# A minibinder for fly gamma-glutamylcyclotransferase

The binder covered a surface of Schizophora gamma-glutamylcyclotransferase where helices from near both ends of the chain met a loop bearing charged residues and a tryptophan.

Target sequence: MASKFYYFGFGSNMLSKRIHIQNPGADRVGPGKLQDYRLDFYNNSEKWNGAPATIVPSKGDHVFGAIWEIDSCHLEDLDNQESVDRGVYTPITLPVMCITLQKYIQCRAYHLCQQPQTDIKCIPEQKIPSDRLPSETYLKTLVKGALETGIPDEYVNFLRAIKHNRNVVKTLETILELQDVKLVHTS

Starting binder sequence: SIKARLAERLKEKVLEAAAQLKSDEARKTIDALDDLLAAIEDEDDTKASRIRFSRAAFRLVAYVHEYGKGLAIYPEVLLNLGEVIFYFLPGS

Predicted complex (target, then binder):
Amino acid sequence: MASKFYYFGFGSNMLSKRIHIQNPGADRVGPGKLQDYRLDFYNNSEKWNGAPATIVPSKGDHVFGAIWEIDSCHLEDLDNQESVDRGVYTPITLPVMCITLQKYIQCRAYHLCQQPQTDIKCIPEQKIPSDRLPSETYLKTLVKGALETGIPDEYVNFLRAIKHNRNVVKTLETILELQDVKLVHTS
Amino acid sequence: SIKARLAERLKEKVLEAAAQLKSDEARKTIDALDDLLAAIEDEDDTKASRIRFSRAAFRLVAYVHEYGKGLAIYPEVLLNLGEVIFYFLPGS
């Protein structure tokens, strides 16, 4: 019965200002690399006005994110944040390479209960369905969180280049201070 | 309830900030707060009710940012606004 657990965040929870809204005691450990998964987007988040992030098994691909250390008494709160009992995300435990510590850490992570069927990389950019596109605001959150975490520049530039639906959520841009985040596709 | 606790904490912090503003700025901020609190109390789960919530939240964030940015309490007010928004709008 460990007093703390590790959480791997590859979405909006890479950003401290975001994760600390609902998890003020989360302590960042550093950047993590998850092998044989890909970052993808599916469904719709009303809050973000676009598709939220997920991870999908994908041999040869990888996902970078932030590793957080969280008190075990807050595990249920994190599950509730991810809407586990409403069937939106489901928890899994995965070995994640902590870059700064150079060792694998067993991390709790969350993926969508309903996963995208087709790899987004295989869809022509002009034909990507709207339920596969993050909002501009959500993507800025991922980019800022990745920068804050110290994730390699090549992956940050990959995030900046993701096609988005151009939806801006002004309230979240203000609260999360996203005004200066640059993306490849501009509105 | 969590909803009631978040709403009461938000009200307390926004009113504390408003007390430090010019009278016209305070009035606008309090009006936006009242609209948001009314939207929180509205238990309708309709598109219209969610639009009312989002509009009220946007107005309150804008006034707090514009008028309250220099106040010592400003970071705490934004934190409570974020808690309300992330709790009442579903998604990760």
């Amino acid at each position: 019965m460990a007093s703390k657990f590790y959480y791997f965040g590859f979405g909006s929870n890479m950003l401290s200002k975001r994760i600390h809204i609902q998890n003020p005691g989360a302590d960042r450990v550093g950047p993590g690399k998850l092998q044989d998964y890909r970052l993808d987007f599916y469904n719709n988040s009303e809050k973000w006005n676009g598709a939220p992030a997920t991870i999908v098994p994908s041999k040869g691909d990888h996902v970078f994110g932030a590793i957080w250390e969280i008190d075990s008494c807050h595990l249920e709160d994190l599950d509730n944040q991810e809407s586990v009992d409403r069937g939106v995300y489901t928890p899994i435990t995965l070995p994640v390479m902590c870059i700064t510590l150079q060792k694998y850490i067993q991390c709790r992570a969350y993926h969508l209960c309903q996963q995208p069927q087709t790899d987004i990389k295989c869809i022509p950019e002009q034909k990507i369905p709207s339920d596969r596109l993050p909002s501009e605001t959500y993507l800025k959150t991922l980019v800022k969180g990745a920068l804050e975490t110290g994730i390699p520049d090549e992956y940050v530039n990959f995030l900046r280049a993701i096609k988005h639906n151009r939806n801006v959520v002004k309230t979240l841009e203000t609260i999360l201070e996203l005004q200066d985040v640059k993306l490849v596709h501009t509105s | 309830s969590i909803k009631a606790r978040l709403a009461e904490r938000l009200k307390e912090k926004v009113l504390e900030a408003a007390a430090q503003l010019k009278s016209d700025e305070a009035r606008k901020t309090i009006d936006a707060l009242d609209d948001l609190l009314a939207a929180i109390e509205d238990e309708d789960d309709t598109k219209a009710s969610r639009i009312r919530f989002s509009r009220a939240a946007f107005r309150l964030v804008a006034y707090v940012h514009e008028y309250g940015k220099g106040l010592a309490i400003y970071p705490e007010v934004l934190l409570n606004l974020g808690e309300v928004i992330f709790y009442f709008l579903p998604g990760s």

The binder's third helix lay against target K170, T171 and T174, its fourth helix against I21 and L172, and its tail along the E46–W48 loop. All structures and binding effects were computed from modelled interfaces rather than measured. Each variant was compared with the baseline, the best design up to that point.

## 1. F86->Q/G91->Y

F86->Q/G91->Y was predicted to bind far more weakly. In helix 4, F86 had nestled among target R18, I21, K47, W48 and L172, while tail residue G91 had made a backbone hydrogen bond to K47. The variant could not be placed reliably. Lost aromatic packing or a crowded tail could each explain this.

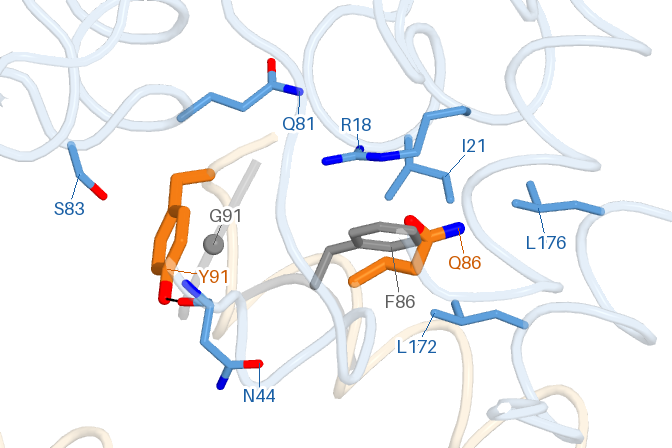
F86->Q/G91->Y near target R18, I21, S83 and L172, with old side chains gray, new ones orange and target residues blue. Dashes in these pictures mark polar contacts in a single prediction; only those that persist from model to model count as bonds in the text.

## 2. F58->H/E83->R

F58->H/E83->R greatly improved predicted binding and became the baseline. In helix 3, H58 kept phenylalanine's contact with target K170 but not T171. In helix 4, R83 still lay against target I21 and added a hydrogen bond to its backbone, although binder S92 lost its bond to target E82. Arginine can donate to a backbone carbonyl where glutamate cannot, but neither mutation was tested alone.

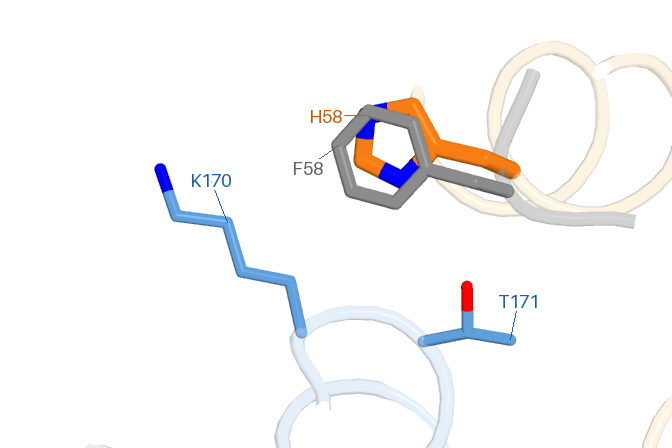
F58->H beside target K170 and T171.

## 3. H65->D/S92->L

H65->D/S92->L came out behind in the prediction. Position 65 in helix 3 stayed against target T174, and the terminal residue traded a glancing contact with target S45 for one with K47. Binder L78 gained packing against target T174 while H58 left K170. These small shifts did not single out a cause.

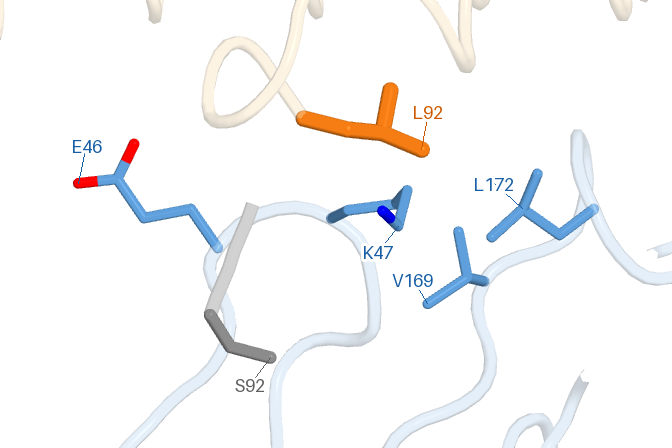
S92->L near target E46 and K47, with the old binder laid onto the new pose.

## 4. L79->G/G82->F

L79->G/G82->F was predicted to be very harmful. In helix 4, L79 had rested on target I21, and G82 had grazed I21 and I175. No dependable pose emerged. Glycine at 79 may have loosened the helix, and a ring at 82 may not have fitted.

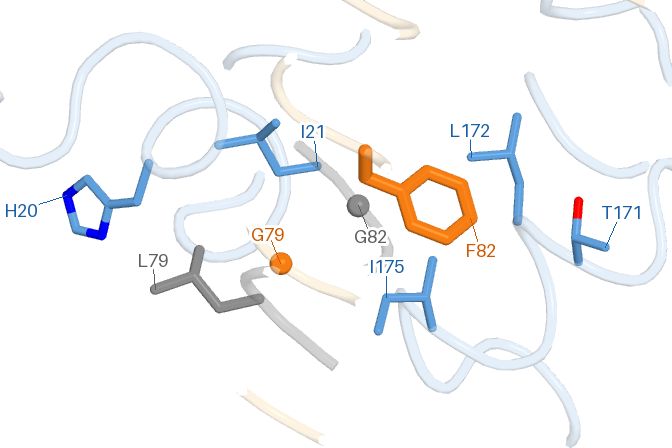
L79->G/G82->F near target I21, L172 and I175.

## 5. V61->A

V61->A reduced predicted binding. From helix 3, valine had reached target T171, T174 and I175, whereas alanine reached only T171. The lost nonpolar coverage apparently outweighed gains elsewhere, including a salt bridge from binder D45 to target R86, which also came near the like-charged binder K3.

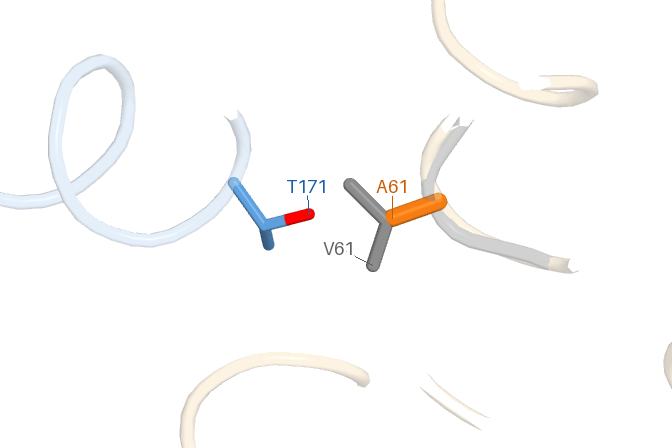
V61->A beside target T171, with the old binder laid onto the new pose.

## 6. I85->M

With I85->M, the design was predicted to bind more weakly. Isoleucine in helix 4 had sat against target I175, but methionine only brushed T171 and I175. Binder H58 gained contact with T171 without offsetting the loss. A compact, branched side chain probably filled this space better than a flexible one.

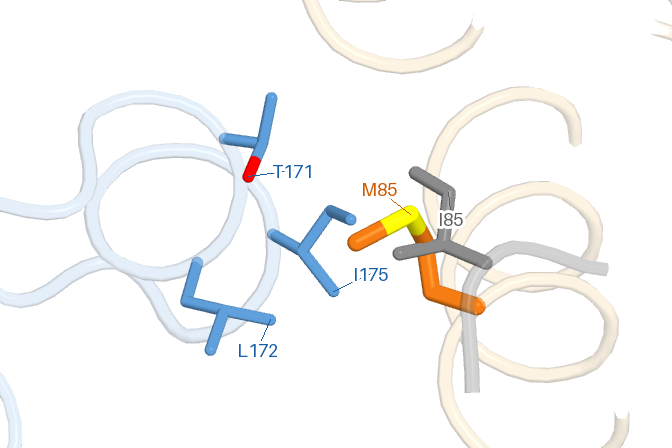
I85->M near target T171, L172 and I175.

## 7. V61->R/I85->V

V61->R/I85->V fell far behind in the prediction. Both original residues had pressed against target I175, with V61 also covering T171 and T174. The new pose was uncertain. Arginine may have brought charge into a poorly solvated spot, while the shorter valine may have left a gap.

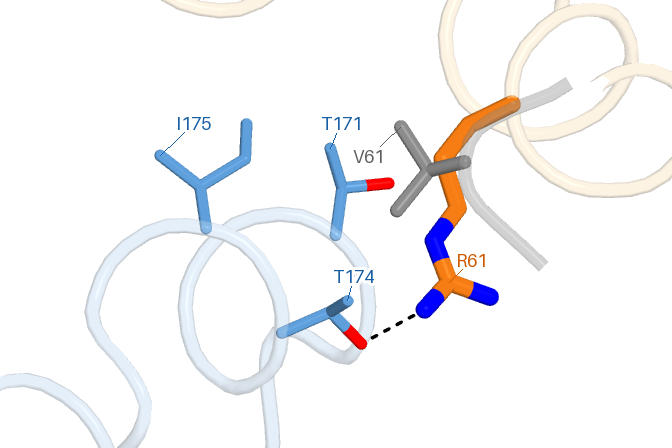
V61->R near target T171, T174 and I175.

## 8. L81->Y/R83->L

Predicted binding was sharply reduced by L81->Y/R83->L. In helix 4, L81 had skimmed target I175, and R83 had bonded to the backbone of target I21. Leucine's side chain cannot make that bond, and tyrosine may have disturbed the binder's own packing, but there was no trustworthy pose to check.

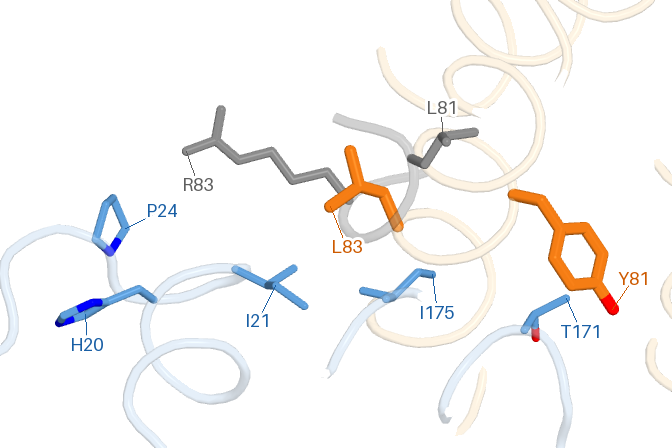
L81->Y/R83->L near target H20, I21 and I175.

## 9. F86->M

F86->M alone was predicted to bind much more weakly. Methionine kept contact with target R18, I21 and K47 and added Q22, but lost W48 and L172. This suggested that the broad phenyl ring mattered because it reached the pocket's hydrophobic walls, which a slender chain covered only in part.

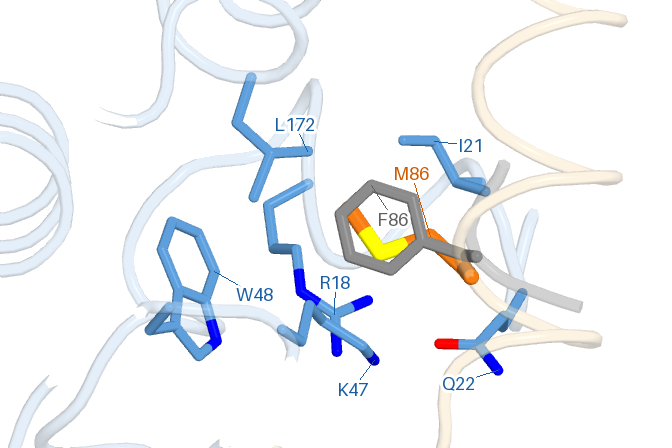
F86->M among target R18, I21, Q22, K47, W48 and L172.

## 10. R83->E/G91->E

R83->E/G91->E was predicted to be strongly harmful. It removed the arginine that had bonded to target I21 and enlarged a tail glycine that had lightly touched target R86. The complex could not be modelled with confidence. Despite the nearby positive charge, glutamate may have been too large or conformationally restricted for position 91, though the reversion at 83 could also account for the loss.

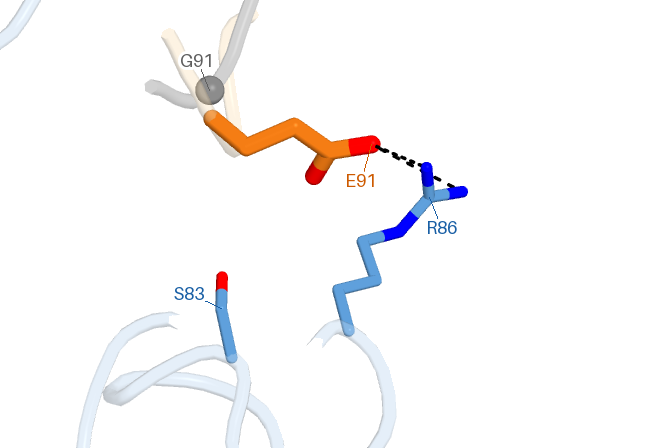
G91->E near target S83 and R86.

## 11. I85->K

I85->K greatly reduced predicted binding. Isoleucine had packed against target I175, and the lysine variant found no convincing placement. The likely cost was burying a charge on a hydrophobic patch, consistent with the milder loss for neutral methionine.

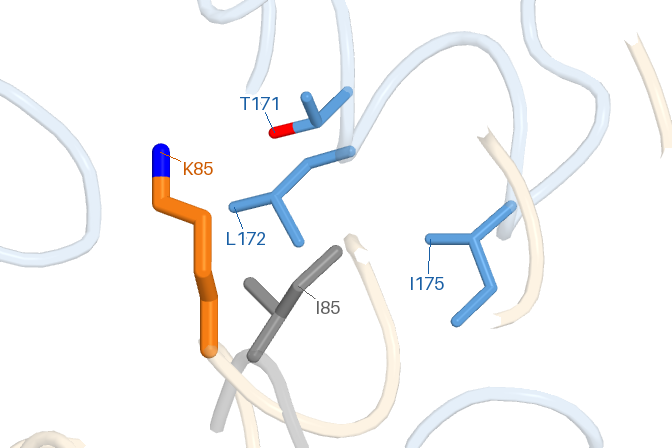
I85->K near target T171, L172 and I175.

## 12. H58->Y

H58->Y left predicted binding essentially unchanged and was not kept. Tyrosine retained the contact with target K170 and added T171. This helix 3 site seemed to accept either ring, with no evident benefit from the extra contact.

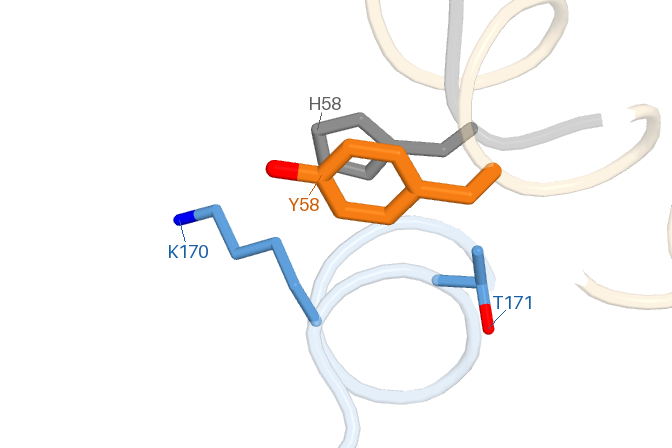
H58->Y beside target K170 and T171.

## 13. L79->R/L81->D

The prediction put L79->R/L81->D far behind. L79 had leaned on target I21, and L81 had just reached I175. No reliable pose remained. Replacing both leucines with charged residues may have weakened the interface, the binder's fold or both.

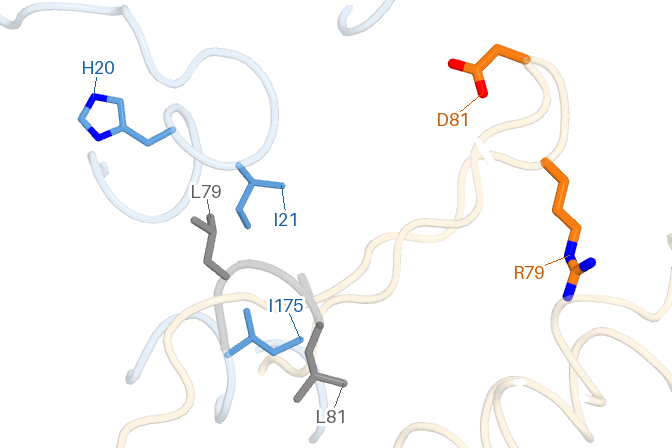
L79->R/L81->D near target H20, I21 and I175, with the variant laid onto the earlier design's pose.

## 14. L78->M

L78->M was predicted to bind more tightly and was carried forward. Leucine in helix 4 had packed against target I175 and E177, whereas methionine only grazed T174 and I175. The contacts did not explain the gain.

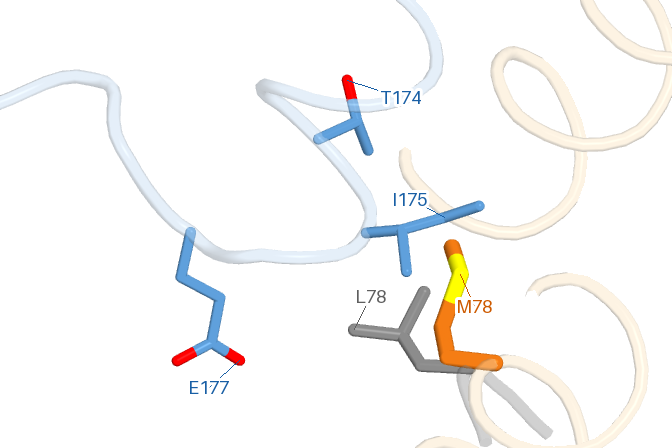
L78->M near target T174, I175 and E177.

## 15. E43->F/V61->F

E43->F/V61->F came out far ahead in the prediction and became the baseline. F61 kept target T171 and T174 and exchanged I175 for K170. In a binder loop, F43 lightly touched target R86, where glutamate had made no steady contact.

Target R86 also formed a salt bridge with binder D45 and approached the like-charged K3 and R50. Binder H58, H65 and L79 lost their packing against target K170, T174 and I21, respectively. A ring spread over threonine methyl groups and lysine's aliphatic stem plausibly helped, but its effect could not be separated from that of F43.

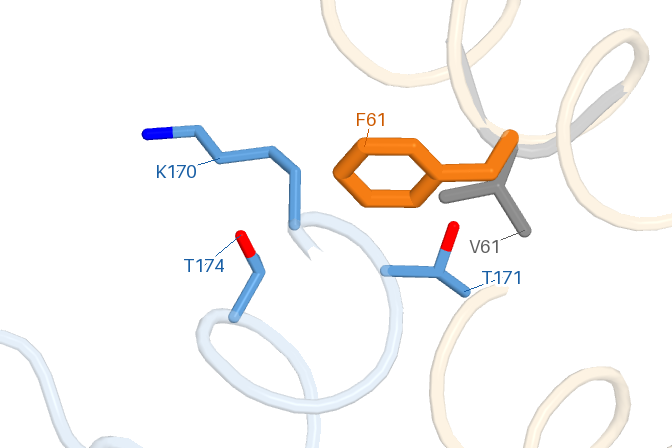
V61->F near target K170, T171 and T174, with the old binder laid onto the new pose.

## 16. F86->Y/S92->M

F86->Y/S92->M was predicted to bind far more weakly. F86 had filled its pocket and made a backbone hydrogen bond to target Q22. S92 had made backbone hydrogen bonds to target S12 and R18 and another hydrogen bond to E82. The variant's placement was unresolved. An added hydroxyl in the pocket or a missing one at the terminus could have been responsible.

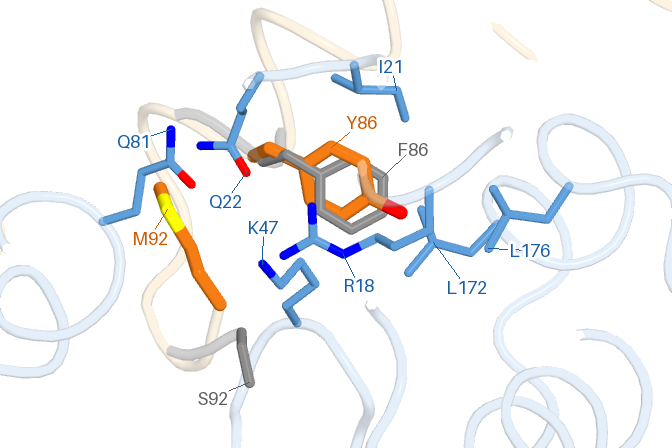
F86->Y/S92->M near target R18, I21, Q22, K47 and L172.

## 17. M78->L

The reversion M78->L was predicted to be harmless but no better, so M78 stayed. Both side chains rested on target I175. Methionine's earlier advantage apparently depended on the surrounding sequence.

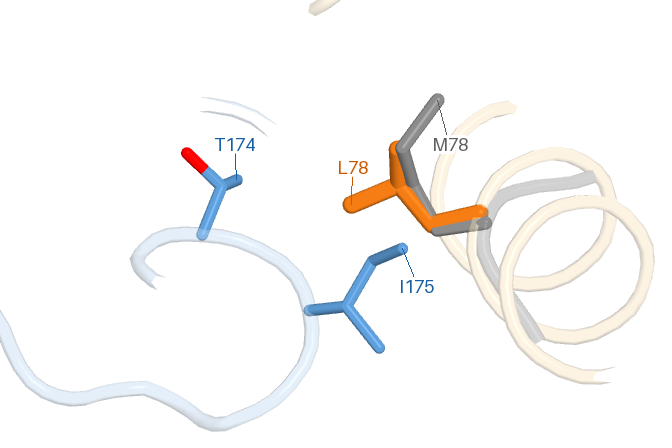
M78->L beside target T174 and I175.

## The final design

The best design was variant 15, which carried E43->F/F58->H/V61->F/L78->M/E83->R. Its interface was modelled confidently, and it was predicted to bind far more tightly than the start.

Final sequence: SIKARLAERLKEKVLEAAAQLKSDEARKTIDALDDLLAAIEDFDDTKASRIRFSRAAHRLFAYVHEYGKGLAIYPEVMLNLGRVIFYFLPGS

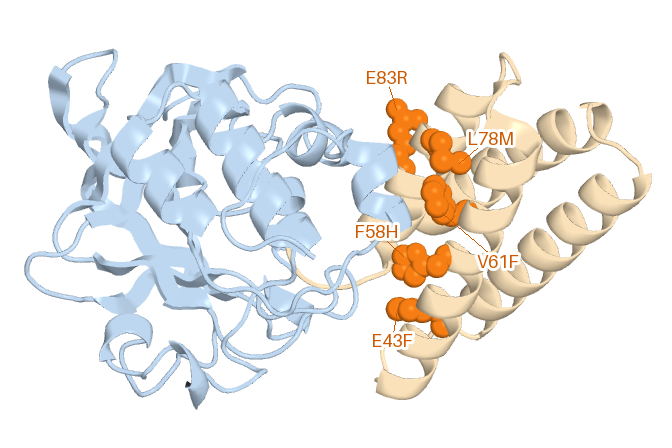
The final complex, with the target pale blue, the binder pale orange and side chains that differ from the start as orange spheres.

## What the predictions favored

The clearest preferences came from single mutations. The predictions favored phenylalanine at binder position 86, reaching target W48 and L172; isoleucine at 85, near L172 and I175; and a nonpolar side chain larger than alanine at 61, over T171 and T174.

Paired mutations supported F61 together with F43, and R83 beside target I21 together with H58. Position 58 also accepted tyrosine, and in the final setting 78 took methionine or leucine. The best model had salt bridges from binder R50 to target E46 and from binder D45 to target R86, with the small tail residues G91 and S92 supplying hydrogen bonds.

The predictions disfavored methionine at 85 or 86, lysine at 85 and alanine at 61. Less certainly, because these changes came in pairs, they argued against bulk at 82, 91 or 92, polar groups at 86, and charge at 61, 79 or 81.